Student: The target is Transketolase N-terminal domain-containing protein.

Target sequence: MVSNKAEIEKIENYAFNMRKHILNMSLAAGAYSSHLGGGLSIVDITATLFGAVMNHDKKKPQWPDRDRFILSKGHGCLGYYSALCESGYLTEDDLKTFEQPGSVLLGHPVRNLSLGIDFSTGSLGMGLSLGIGVALSVKMKKRKSRIFVLMGDGETNEGSVWEGVMAASQYQLNNLIAIIDKNGYQQTGTNKEIMCIGDIATKFEGFGWKVKVVDGHSVNELYDALNSENNSNKPLVVIANTVKGKGISFAENNNDWHHIVLTKANYDEAMEGLLESGGEV

Starting binder: MDVALAIILGILFASGGSRAKIPKGINLDDPDFDFDDVDPDDFDFDDELSEEEKRELFDLMRELWRAQR

Predicted complex (target, then binder):
Amino acid sequence: MVSNKAEIEKIENYAFNMRKHILNMSLAAGAYSSHLGGGLSIVDITATLFGAVMNHDKKKPQWPDRDRFILSKGHGCLGYYSALCESGYLTEDDLKTFEQPGSVLLGHPVRNLSLGIDFSTGSLGMGLSLGIGVALSVKMKKRKSRIFVLMGDGETNEGSVWEGVMAASQYQLNNLIAIIDKNGYQQTGTNKEIMCIGDIATKFEGFGWKVKVVDGHSVNELYDALNSENNSNKPLVVIANTVKGKGISFAENNNDWHHIVLTKANYDEAMEGLLESGGEV
Amino acid sequence: MDVALAIILGILFASGGSRAKIPKGINLDDPDFDFDDVDPDDFDFDDELSEEEKRELFDLMRELWRAQR
Repeated sequence: MVSNKAEIEKIENYAFNMRKHILNMSLAAGAYSSHLGGGLSIVDITATLFGAVMNHDKKKPQWPDRDRFILSKGHGCLGYYSALCESGYLTEDDLKTFEQPGSVLLGHPVRNLSLGIDFSTGSLGMGLSLGIGVALSVKMKKRKSRIFVLMGDGETNEGSVWEGVMAASQYQLNNLIAIIDKNGYQQTGTNKEIMCIGDIATKFEGFGWKVKVVDGHSVNELYDALNSENNSNKPLVVIANTVKGKGISFAENNNDWHHIVLTKANYDEAMEGLLESGGEV
Repeated sequence: MDVALAIILGILFASGGSRAKIPKGINLDDPDFDFDDVDPDDFDFDDELSEEEKRELFDLMRELWRAQR
């Protein structure tokens, strides 16, 4: 479908502001790990979902027809909480509590419907299969809600993910959309250095899924793929090619920043660079 | 975690009432836990569900539980 200019501009504003939120959260977390690179890689994806594609309403966080989002990707919470802030579920003051003692905003999402966090993940490690259960329930209730599951490419190294992939196809869950954040880096190295699973697009096709491959930082490509109608009986996977640390030059594709604490000096450099680029149209 | 167990959790979270929680006494990690012993009335299903829909969702979860053995 042809992209809507107003929706694209909204998503771009979301993504710009979300990167600012992520820098602020990372600085505020201090000695606590923030996973800056993993959060930045998914900003354009979550900006597209929460800014335009998903049916959701902060004033009705339990709306039965709302679309659901599951963050299965580890180390992505900054990209999730920042989208919730732009959508009005969280305030900037809420974000300042990230990783502080007593905070509801932890290194992994914890279910809190009023904050727009429908599902706890991380401790279960199986966000796709969780999404399958949600998608089944939605279909049995005869509702039109879509279920979006954002996964890291490292998850495709797990046999249980492929069991879920087969189940989703068998159940004909055309209301289930998986998004693969494919950046080629895991916690300590590239996918080649840790574990390599061939062409994941071919594997999904072989299991009866629809597959779309996009530039994970192109708002236009993301919007077109994620907002498309699925007139088949197949679940959809969107494989989004991303850059870990996208938008912050010293963090882009630099594994050292996966666990490193953001200093005030790095923060100032990153924020200055972000504001300069975001001011250009 | 087993794929079937994760699917059951998804059903539970999606089919509960407005404040849905996993009922106490459902412990999917306990080797002695058996979904066949669960009373459907102990689960806080969505009030808008018919009795038939509640039965269908519960039966689906039980079937998934049995299949993961």

Tutor: All structures and binding effects here are computed, not measured.

Student: Briefly, the first trial: G10V/A14Q/A20I in the binder, and binding?

Tutor: Predicted to impair it. On the binder's first helix, G10 grazes target L130, G133 and V134, while A14 rests against V134. Larger side chains may not fit, but the variant cannot be placed reliably. The starting binder remains the parent sequence.

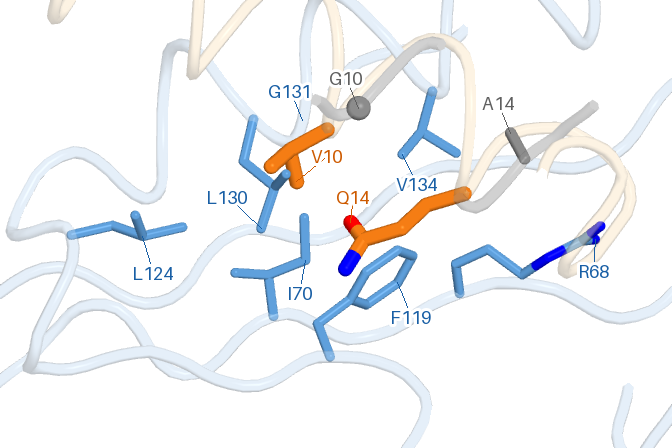
G10V/A14Q overlaid on the parent pose near target L130 and V134, with old side chains gray, new ones orange and target residues blue. Each close-up shows one of several predicted models, with close polar atoms joined by dashes; some don't hold up in repeat predictions, and the text doesn't count them.

Student: With E56P/L57M/L64D, is binding tightened or loosened?

Tutor: Loosened, by the look of the prediction. On the parent's second helix, E56 and L57 meet target M140, and L64 skims target Y171. Proline could distort that helix and aspartate suits nonpolar contact poorly, though no dependable pose shows this.

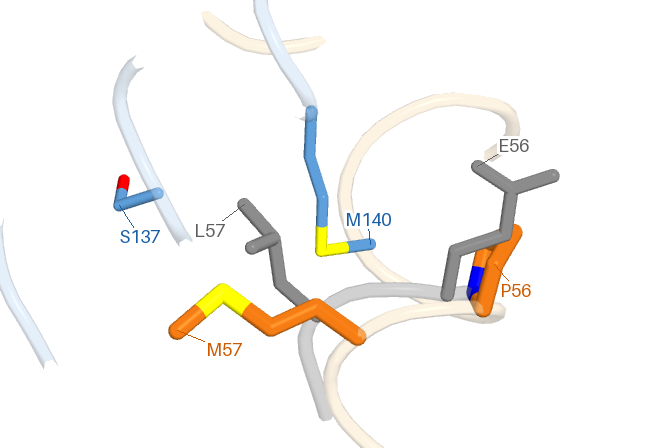
E56P/L57M overlaid on the parent pose beside target S137 and M140.

Student: Is the S18L variant a stronger binder than the parent sequence?

Tutor: No, predicted weaker. S18, in a loop, only brushes target Q62 and L113, and the variant's placement is uncertain, so contacts don't explain the loss.

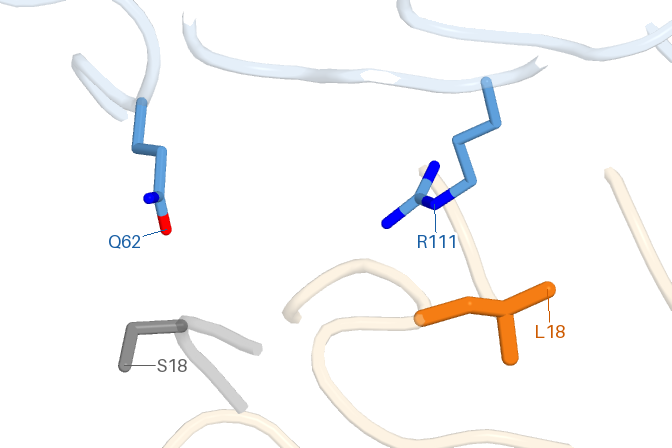
S18L overlaid on the parent pose near target Q62 and R111.

Student: Does I7L/G10S/E56K disrupt association with the target?

Tutor: Yes, modelled association is disrupted, leaving no clear pose. I7 originally nestles against target S129 and I132. Different branching there, crowding at position 10 or the charge reversal near target M140 could each contribute.

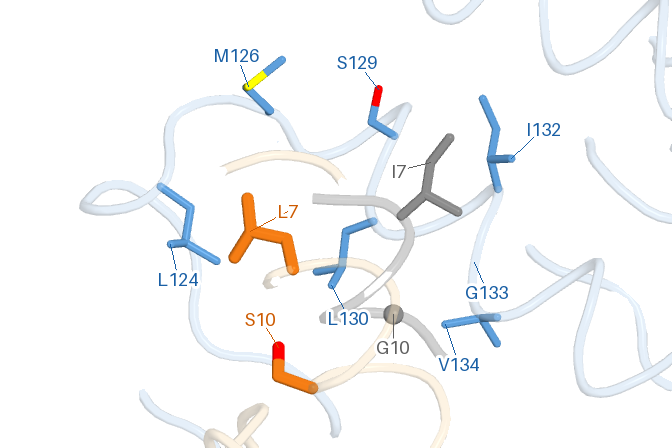
I7L/G10S overlaid on the parent pose near target S129, I132 and G133.

Student: How does D2E/I7T/I11A affect recognition of the target?

Tutor: Predicted recognition suffers. The parent's I7 and I11 cover target S129, I132 and G133, while D2 grazes target M126. Shrinking both isoleucines probably sacrifices nonpolar packing, although the new contacts are uncertain.

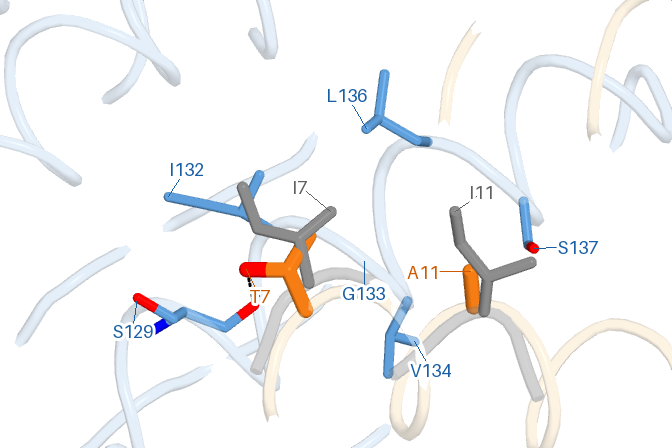
I7T/I11A beside target S129, I132 and G133.

Student: Is V3L/G10S/I11S an improvement over the parent sequence?

Tutor: No, a predicted step backward, without a trustworthy pose. V3 originally fits against target M126, S160 and E163. Leucine may crowd that site, and the serines would bring hydroxyls to the largely nonpolar surface around target G133.

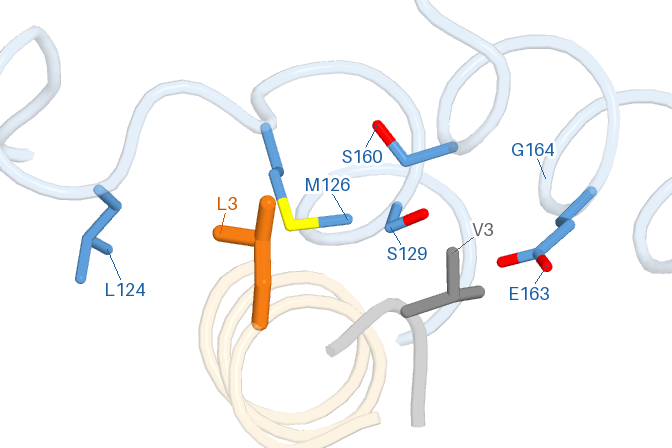
V3L overlaid on the parent pose near target M126, S160 and E163.

Student: Briefly: I11V/A14V/A20V and binding?

Tutor: Expected to impair it. Valine would offer target G133 less surface than I11 does, and take more room than A14 beside target V134. That is inference, since the variant has no settled pose.

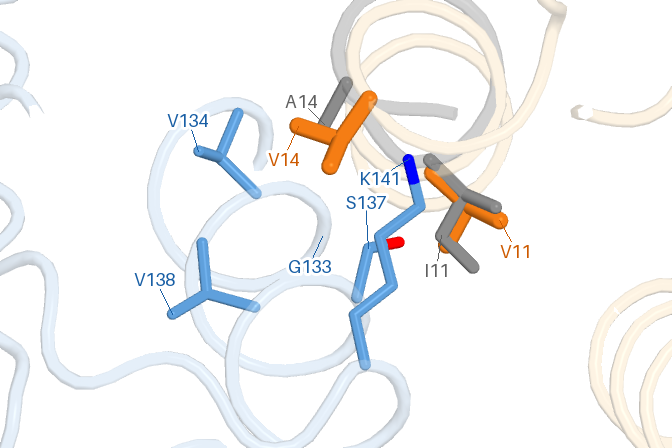
I11V/A14V near target G133, V134 and K141.

Student: With A6V/I7K/E48N, is binding tightened or loosened?

Tutor: Loosened, going by the prediction. The new geometry is unclear, but valine adds bulk where A6 meets target M126 and S129, lysine brings charge toward target I132, and asparagine cannot keep E48's salt bridge to target R143.

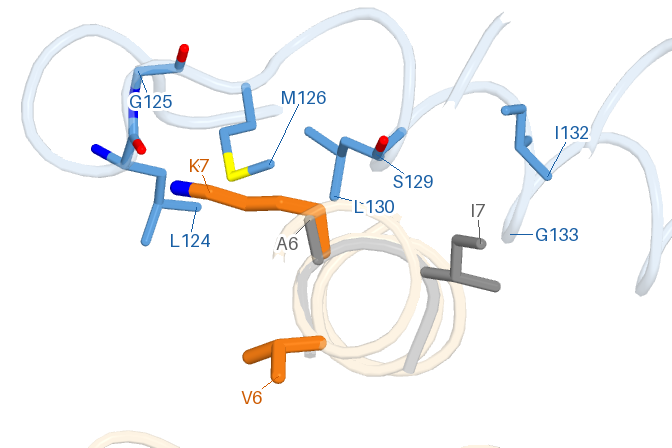
A6V/I7K overlaid on the parent pose near target M126, S129 and I132.

Student: Is the L9E variant a stronger binder than the parent sequence?

Tutor: Yes, predicted to be far stronger. L9, on the first helix, hardly reaches target L130, whereas E9 lies against it. Binder F13 adds contacts with target L113 and D118, and A14 gains a backbone hydrogen bond to target S137. No salt bridge appears for E9, so the benefit may come from a better-seated helix. This becomes the parent sequence.

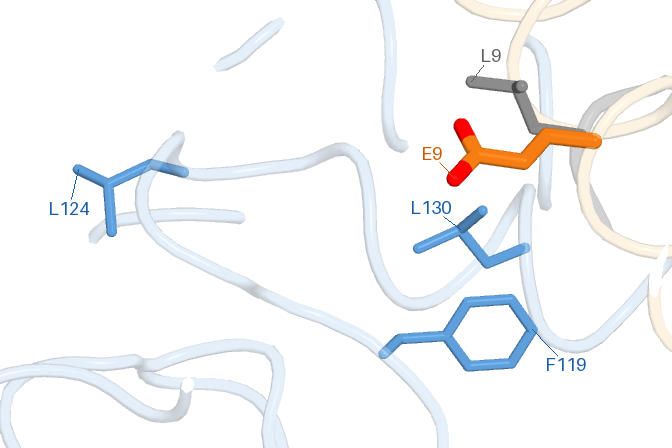
L9E beside target F119, L124 and L130.

Student: Does I7A/I11V/A14L disrupt association?

Tutor: Yes, predicted association is severely disrupted, with no credible pose. Trimming both isoleucines probably weakens packing around target I132 and G133. Leucine may also push the helix away where A14 makes backbone hydrogen bonds to target S137 and K141.

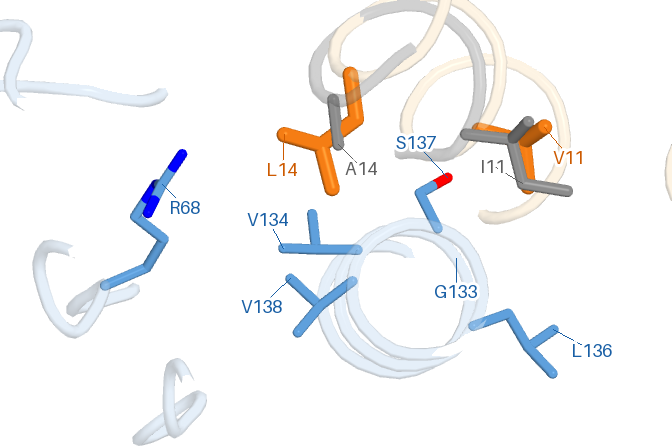
I11V/A14L near target G133, V134 and S137.

Student: Could you help me understand how D2S/L49W/E53Q affects recognition?

Tutor: Predicted recognition improves. Loop residue L49 contacts target K141, while the broader W49 also covers M140. Q53 gives up E53's packing against target M140 and salt bridge to K142; S2, like D2, just skims target M126. Elsewhere, binder I11 reaches target L136 and E48 gains a backbone hydrogen bond to K141, but A14 loses its hydrogen bonds and A6 its packing against target L130. Tryptophan plausibly helps, though this trial doesn't isolate it. All three mutations carry forward.

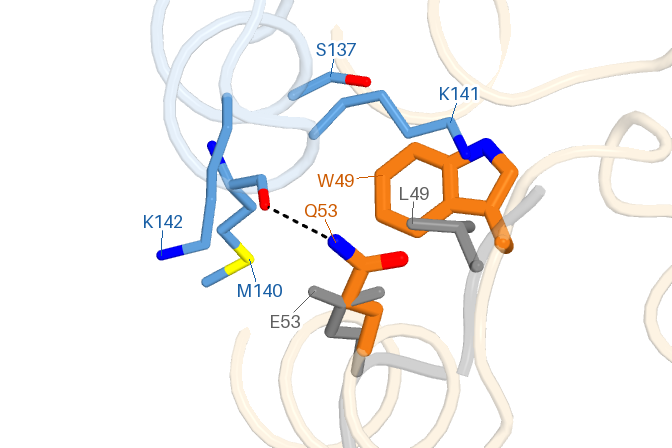
L49W/E53Q beside target M140, K141 and K142.

Student: Is K21E/Q53E/L64I an improvement over the parent sequence?

Tutor: No, it's predicted to be on par. Light contacts become a salt bridge from E53 to target K141 and packing of I64 against target Y171, while E21 newly grazes target R111. Binder L60 loses Y171, perhaps offsetting those gains. The parent sequence stays.

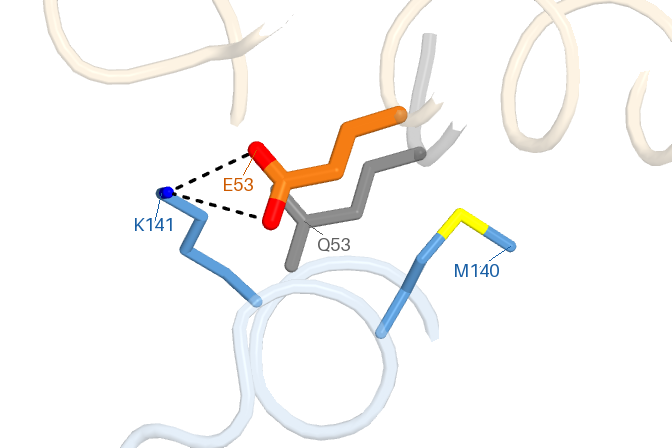
Q53E beside target M140 and K141.

Student: Briefly: V3F/I11G/W49D and binding?

Tutor: Predicted to impair it greatly, leaving placement uncertain. Phenylalanine may overfill V3's site by target S160, glycine removes the side chain covering target G133 and L136, and aspartate lacks tryptophan's broad surface for target M140.

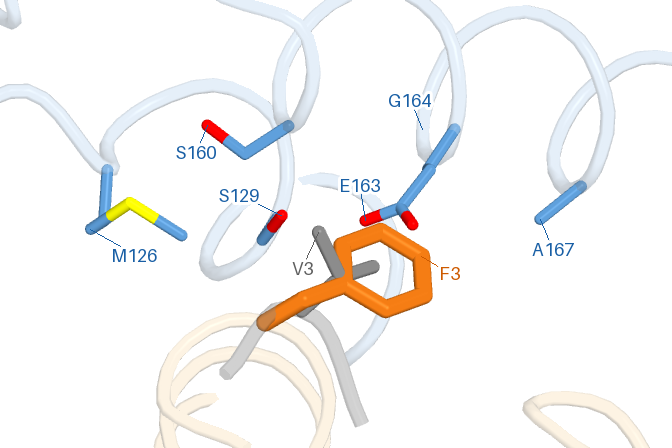
V3F near target M126, S160 and E163.

Student: With A20G/V38L/R55Q, is binding tightened or loosened?

Tutor: Tightened, according to the prediction. A20's packing against target L113 gives way to a backbone hydrogen bond from G20 to target R111, perhaps through added loop flexibility. Binder I11 trades contact with target L136 for a backbone hydrogen bond to S137, and target K141 gains packing from E48 and a hydrogen bond from Q53. Positions 38 and 55 make no lasting target contact before or after, but may contribute indirectly. All three mutations are kept.

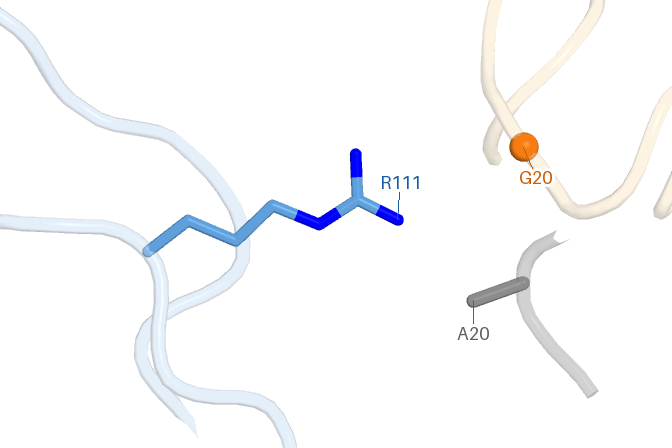
A20G near target R111, with the old binder overlaid on the new pose.

Student: Is the F13A variant a stronger binder than the parent sequence?

Tutor: No, predicted equivalent. F13 touches target R111, L113, D118 and F119; alanine keeps only F119, and binder L60 loses target Y171. The contacts don't explain why this is tolerated. The parent sequence keeps F13.

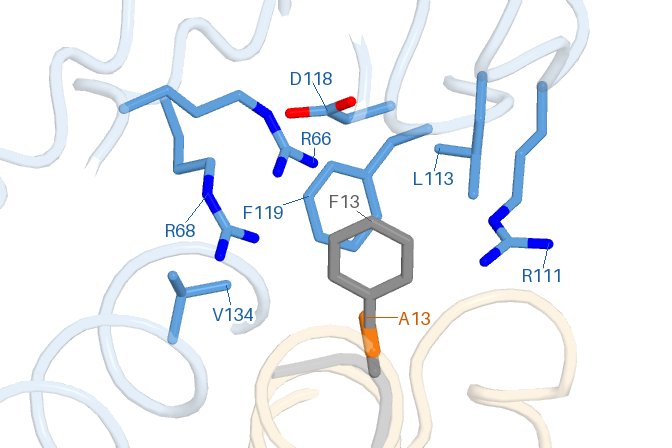
F13A near target R111, L113, D118 and F119.

Student: Which design is best overall?

Tutor: The one carrying D2S/L9E/A20G/V38L/L49W/E53Q/R55Q, predicted to bind far better than the start, with a confidently modelled interface.

Its sequence: MSVALAIIEGILFASGGSRGKIPKGINLDDPDFDFDDLDPDDFDFDDEWSEEQKQELFDLMRELWRAQR

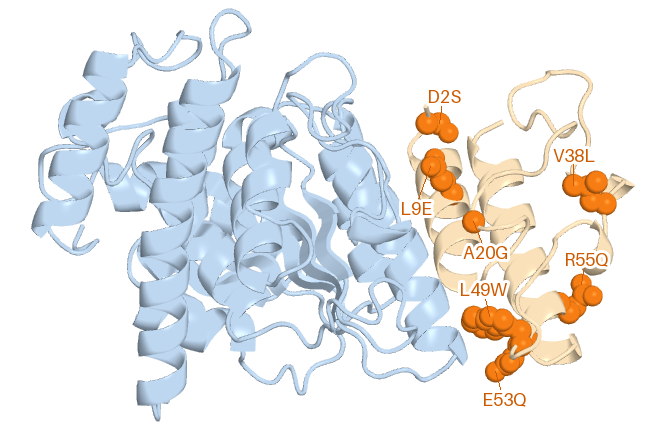
The final complex, with the target pale blue, the binder pale orange and side chains that differ from the start as orange spheres.

Student: What does this target want from a binder?

Tutor: The predictions favor a first helix lying closely along target S129 to S137, with nonpolar V3, I7 and I11 and small A6, G10 and A14. Glutamate at position 9, against target L130, is the only gain traced to a single mutation. F13 covers the patch around target F119, but its ring appears dispensable.

Beyond that helix, they favor flexible G20 by target R111, acidic E48 by target R143, aromatic W49 and nonpolar L57 against target M140, a polar residue at position 53 for target K141, and a nonpolar contact with target Y171.

They disfavor leucine at binder position 18 and variants that enlarge positions 3, 6, 10 or 14, shrink or add polarity to 7 or 11, or put proline in the second helix. Apart from S18L, those cautions come from combined mutations, so each remains an inference.